Q: What are the two sequences?

A: The target is a Fiersviridae coat protein, possibly just one domain of it: MAAITTLSLKNFATTEVDFIPSRIDAQTGIASYNTSASSYDERSNATISITLPKTNSTRVKVKGKVSIPVMDPVITTRRIDEVIATFEFSMPKNSTLGTRRDLRAYVADFLTDTVITKAVENFESPY

The starting design is a helical minibinder of 90 residues: GDEDEFEEFQELFYEGLDAFENGEDPEGEEEYFAPLKELMEELIESGQLEALETFVDVWSDPDVIEIYDEDERNFIREFVEMYKEVLKNR

Here is the predicted structure of the unmutated complex.
Amino acid sequence: MAAITTLSLKNFATTEVDFIPSRIDAQTGIASYNTSASSYDERSNATISITLPKTNSTRVKVKGKVSIPVMDPVITTRRIDEVIATFEFSMPKNSTLGTRRDLRAYVADFLTDTVITKAVENFESPY
Amino acid sequence: GDEDEFEEFQELFYEGLDAFENGEDPEGEEEYFAPLKELMEELIESGQLEALETFVDVWSDPDVIEIYDEDERNFIREFVEMYKEVLKNR
Repeated sequence: MAAITTLSLKNFATTEVDFIPSRIDAQTGIASYNTSASSYDERSNATISITLPKTNSTRVKVKGKVSIPVMDPVITTRRIDEVIATFEFSMPKNSTLGTRRDLRAYVADFLTDTVITKAVENFESPY
Repeated sequence: GDEDEFEEFQELFYEGLDAFENGEDPEGEEEYFAPLKELMEELIESGQLEALETFVDVWSDPDVIEIYDEDERNFIREFVEMYKEVLKNR
């Protein structure tokens, strides 16, 4: 098992932002991390869940999300919305390590591709 | 034993969550919530309230439920509300 530590993520400016553990629950397989902020509403969050297969299931699912709050321009401590990205890996329990590594690596690379960056940043439809 | 009951409860919860992920189950009350409520009451009677509280606390966390889509969130919210009703009535 990996040690429970701060998650350091780079923003677009390549500044590392610390997401500090707020919930680590071995029973549910859920870990949640928050940036430092003066209030709950002002924090960004990263959360990950691993769901092991049940008796009737042969799939392992790993879900995660990153969220960033949108604050009121006048009452700057009031969260009025958020932006969220979620992802899911769904893998047969008996899948090979090589295949799972390729899956993760393809997703990481895809997120840097212009198809995704144009869609997310500029709301441009893929062709 | 007592741990078998809690494992059965968790398995049923995850089965319900998976079913609602696909948007497939209009019969969720009889298939998932009624059996979940029964198991929840059995867990309380067998002295496992603390384990139940810990489990429900995770699913009451807004950051956790944001991972899930709206159909799955509805399942989770109803599950948490059912827990509150069970406690209110004991």

Q: Where does it sit?

A: Across the target's strands, which present R23, K61, K63 and K65 alongside I30 and T47, with Q27, T28 and K54 in adjoining loops. All structures and binding effects here come from computation, not measurement. Each design modifies the parent, meaning the best design so far.

Q: The first design combines E11→D in helix 1, D57→N in helix 3 and I67→L in helix 4. E11 grazes the target's K54 and T55, D57 forms a salt bridge with its R23, and I67 rests on its T47, K63 and K65. How should it rank?

A: Level with the parent in predicted binding, so none is kept. D11 gains a salt bridge to the target's K54, N57 holds R23 by a hydrogen bond instead, and L67 adds G64. Gains and losses may cancel.

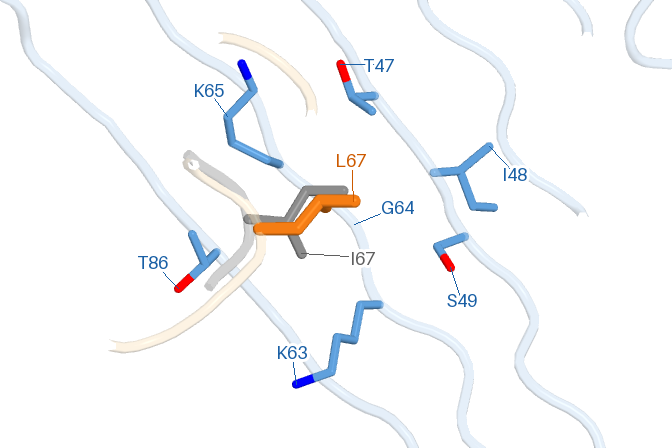
I67→L near target T47, K63 and K65, with the old side chain gray, the new one orange and target residues blue. These views use one predicted model apiece and draw its polar contacts as dashes; some don't hold up in repeat predictions, and the text doesn't count them.

Q: In helix 4, binder D63 hydrogen-bonds to the target's Y40 and N45 and pairs with its R43 and K65. Does D63→N improve or worsen binding?

A: Neither; the prediction is neutral, and D63 stays. Asparagine loses the salt bridges but still lies against the target's N45 and hydrogen-bonds to K65. A polar group of similar size seems to suffice.

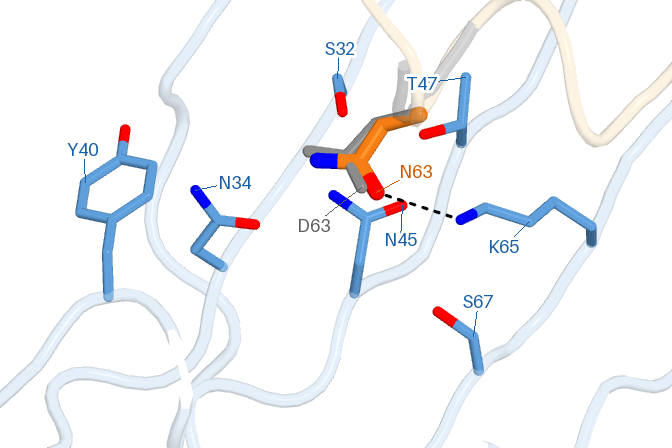
D63→N beside target Y40, N45 and K65.

Q: The binder's loop residue D61 lies against the target's R23 in a salt bridge. Is D61→K an upgrade?

A: No, a large predicted downgrade, and it is dropped. No reliable bound arrangement emerges. Putting a positive charge beside arginine probably turns attraction into repulsion.

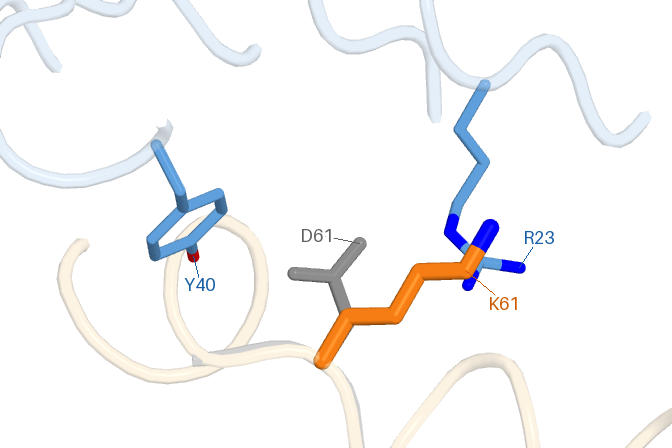
D61→K laid onto the parent's pose, near target R23 and Y40.

Q: Take Q10→R in helix 1 with A51→I and F55→W in helix 3. Q10 brushes the target's Q27, A51 has no consistent contact, and F55 leans on its T28. A better or a worse binder?

A: A better one, as modelled, and it becomes the parent. R10 hydrogen-bonds to the target's Q27 backbone, W55 covers both Q27 and T28, and I51 makes no lasting contact. Binder W59 also reaches T28, while D63 loses a backbone hydrogen bond to K65. A fuller grip on the loop may explain the gain, but no single replacement can be credited.

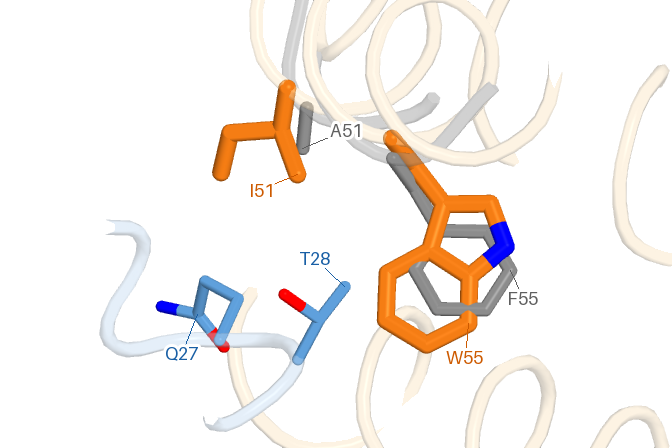
F55→W and A51→I, shown with target Q27 and T28.

Q: Binder E66, in helix 4, touches the target's K65 and I84 and forms a salt bridge with K65, though it is near the like-charged E82. What happens with E66→L?

A: Predicted binding goes down, so E66 stays. Leucine retains the packing but cannot pair with the lysine. That bridge seems worth more than relief from the target's E82.

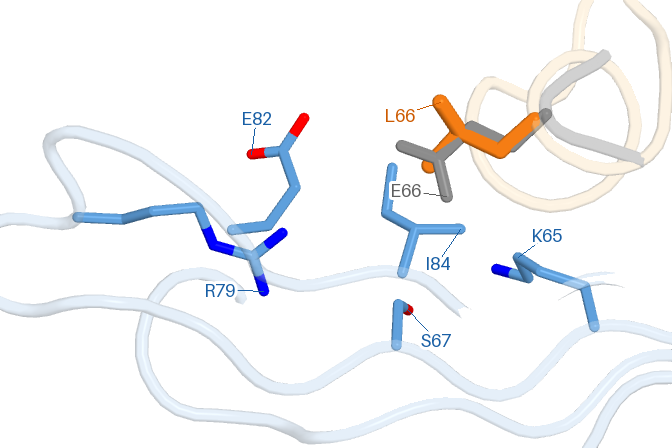
E66→L among target K65, E82 and I84.

Q: In this parent, binder D63 hydrogen-bonds to the target's Y40 and N45 and pairs with its K65. Where does D63→E rank?

A: Below the parent in the predictions, and it is not kept. Glutamate preserves the bridge to the target's K65 and adds a backbone hydrogen bond there, but loses the bonds to Y40 and N45. The extra carbon probably misplaces the acid group.

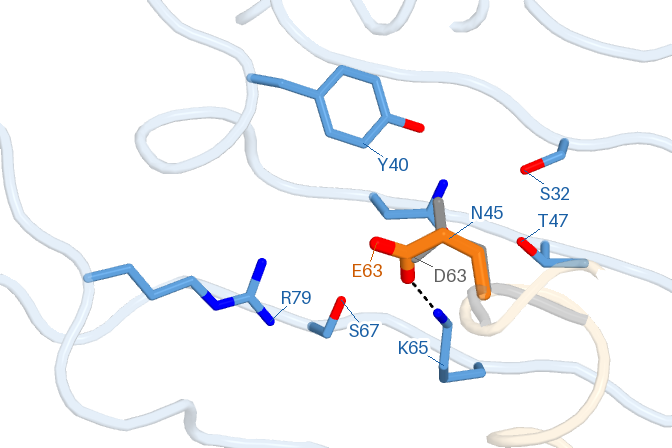
D63→E near target Y40, N45 and K65.

Q: Does D63→Q, starting from those same contacts, help or hurt?

A: It is expected to hurt, so D63 remains. Glutamine hydrogen-bonds to the target's N45 and K65 but gives up Y40 and the salt bridge. Since asparagine is tolerated in the earlier parent and glutamate is not in this one, length looks more important than charge.

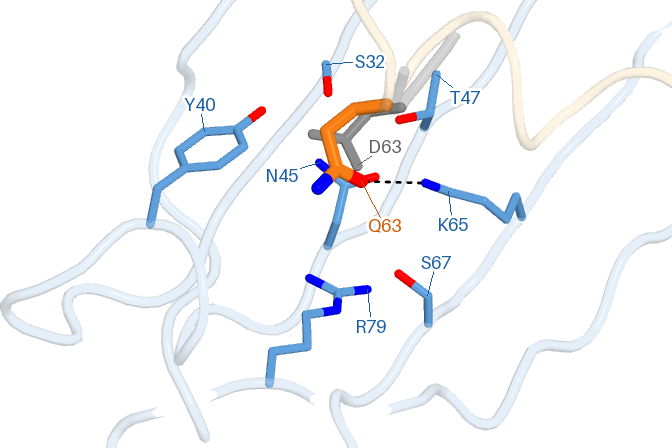
D63→Q with target Y40, N45 and K65.

Q: Next come F6→M in helix 1 and E66→D. F6 rests on the target's Q27, while E66 touches its I84 and pairs with its K65. An upgrade?

A: No, a computed downgrade, and both are dropped. M6 loses steady contact, and the shorter D66 keeps the bridge but misses the target's I84. Binder R10, W59 and Y68 also lose contacts with Q27, T28 and S49, respectively. Either replacement could be responsible.

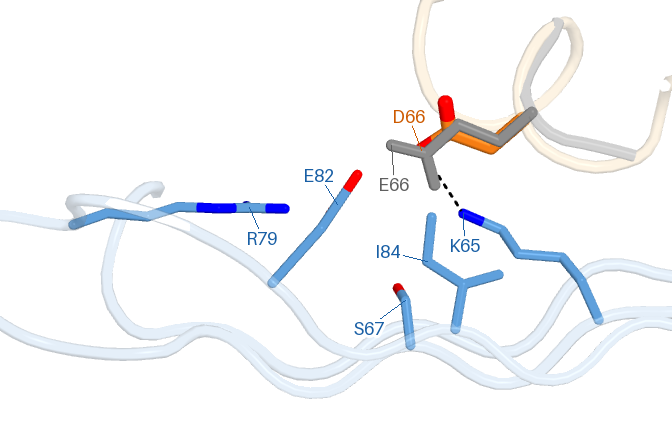
E66→D beside target K65, E82 and I84.

Q: Binder E21, in helix 1, bridges to the target's K61 and K63 while sitting close to its E88. Does E21→T make a better or a worse binder?

A: Neither; it is predicted to stay comparable, and the parent stands. Threonine only skims the target's K61. Losing the bridges may be offset by escaping repulsion from E88.

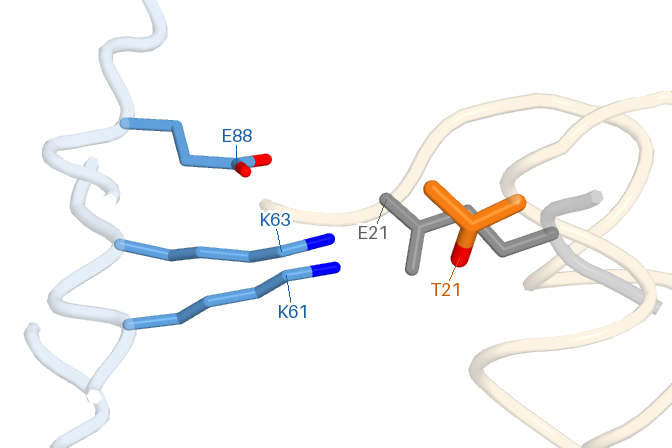
E21→T near target K61, K63 and E88.

Q: What happens with D63→L, replacing the binder aspartate that bonds to the target's Y40, N45 and K65?

A: Modelled binding falls sharply, with no dependable placement on the target, so it is discarded. Leucine is roughly aspartate's length, but its side chain cannot hydrogen-bond. Together, the variants here suggest a need for something both short and polar.

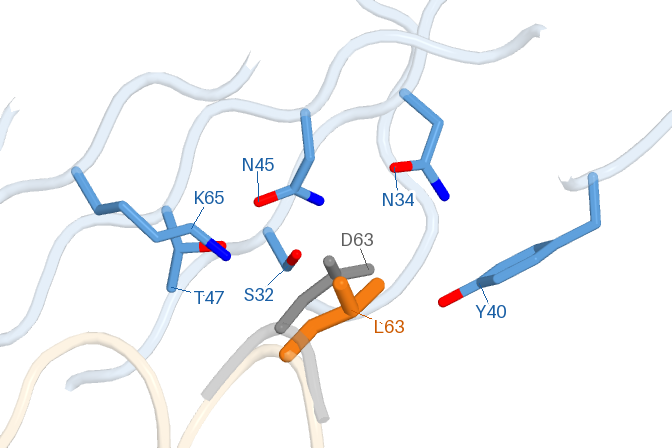
D63→L among target Y40, N45 and K65.

Q: Binder E15, in helix 1, has no regular contact with the target. How does E15→D rank?

A: Level with the parent, by prediction, and it is not adopted. Aspartate just brushes the target's K54. The position is probably too peripheral for this small change to matter.

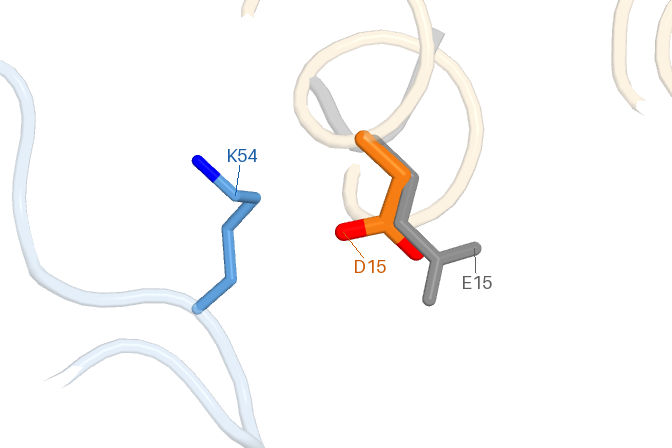
E15→D near target K54.

Q: Binder D57 and D61 both form salt bridges with the target's R23. Does D57→E with D61→Y improve or worsen binding?

A: It greatly worsens predicted binding, leaving no credible pose, and both are rejected. Tyrosine removes an acid and adds bulk, while glutamate lengthens the other acid. Given the result with lysine, losing binder D61 is the likelier cause, though the pair cannot be separated.

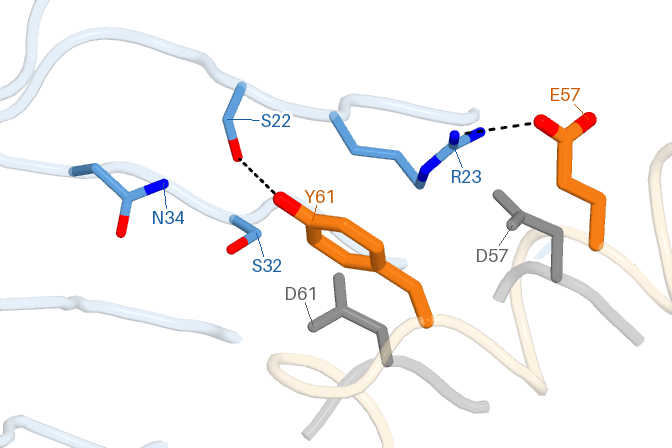
D61→Y and D57→E around target R23.

Q: Binder V58, in helix 3, nestles against the target's R23, D25 and T28, and E72, in helix 5, pairs with its K63. Is V58→Q with E72→D an upgrade?

A: No, a severe downgrade in the modelling, so neither is kept. The binder finds no convincing position. Glutamine may be too long and polar for valine's niche, or aspartate too short to reach the target's K63.

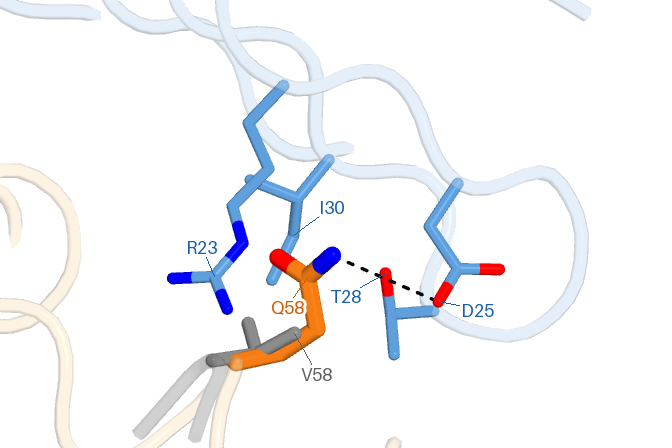
V58→Q among target R23, D25, T28 and I30.

Q: Consider W59→F in helix 3 with I67→M. W59 lies on the target's T28 and I30, and I67 on its T47 and K63. Better or worse?

A: A better binder, computationally, and the new parent. F59 keeps tryptophan's partners, while M67 spreads over the target's T47, I48, S49, K63, G64 and K65. Binder D63 regains its backbone bond to K65, although W55 loses Q27 and Y68 loses its bond to S49. Flexible methionine plausibly fits the strand surface better, but phenylalanine may contribute too.

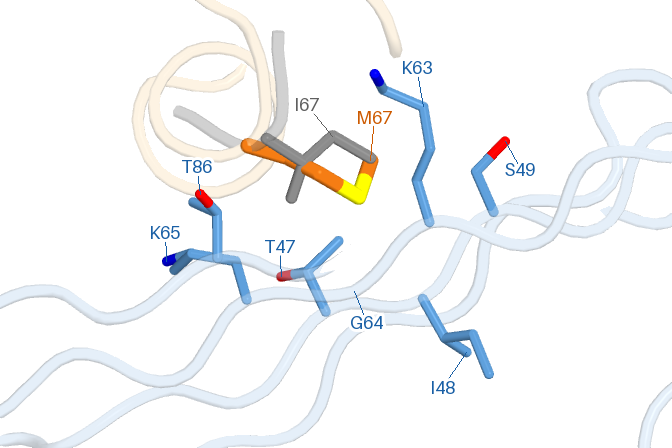
I67→M beside target T47, I48, S49, K63, G64 and K65.

Q: Binder F59 touches the target's T28 and I30, and V64, in helix 4, also touches I30. What happens with F59→W plus V64→A?

A: Expected binding drops steeply, no trustworthy complex forms, and the parent is retained. Earlier parents accommodate W59, so suspicion falls on alanine leaving a gap over the target's I30. Tryptophan could also fit poorly now that M67 is present.

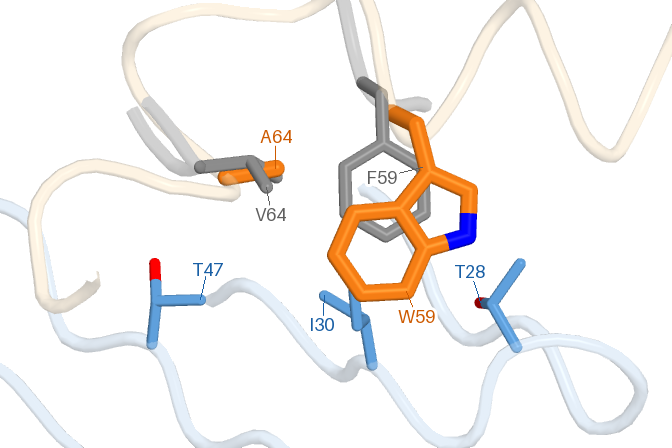
F59→W and V64→A near target T28, I30 and T47.

Q: Binder T54, in helix 3, only grazes the target's D25. Where does T54→N rank?

A: Above the parent in predicted binding, and it is kept. Asparagine hydrogen-bonds to the target's D25 and Q27, and binder W55 recovers its contact with Q27. The amide reaches farther than threonine's hydroxyl and can both donate and accept hydrogen bonds, which likely suits this polar edge.

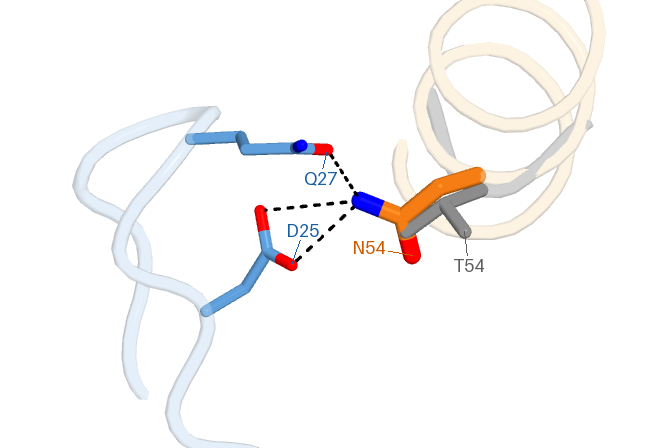
T54→N beside target D25 and Q27.

Q: Which design is best overall?

A: That one, carrying Q10→R, A51→I, T54→N, F55→W, W59→F and I67→M. It is predicted to bind far better than the start, with a confidently modelled interface: GDEDEFEEFRELFYEGLDAFENGEDPEGEEEYFAPLKELMEELIESGQLEILENWVDVFSDPDVIEMYDEDERNFIREFVEMYKEVLKNR

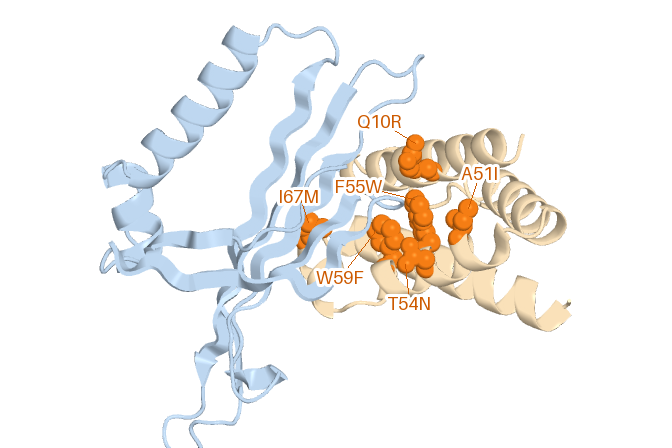
The final complex, with the target pale blue, the binder pale orange and side chains that differ from the start as orange spheres.

Q: What does this target want from a binder?

A: The predictions favor a nonpolar core flanked by well-placed acids. Binder V58, F59 and V64 cover the target's patch around T28 and I30, with M67 lying across the strands near T47. At the target's Q27 loop, they favor an amide at binder position 54, with aromatics at 6 and 55. Much of the packing evidence comes from combined replacements, so individual roles are less certain.

For the target's basic residues, they favor aspartate at binder position 61 facing R23, a short polar side chain at 63 by N45 and K65, and glutamate at 66. Binder D57 and E72 add bridges to R23 and K63, while positions 15 and 21 look more forgiving.

They disfavor a positive charge at binder position 61, longer or nonpolar side chains at 63, and leucine at 66. More tentatively, they argue against making position 58 polar or shrinking position 64.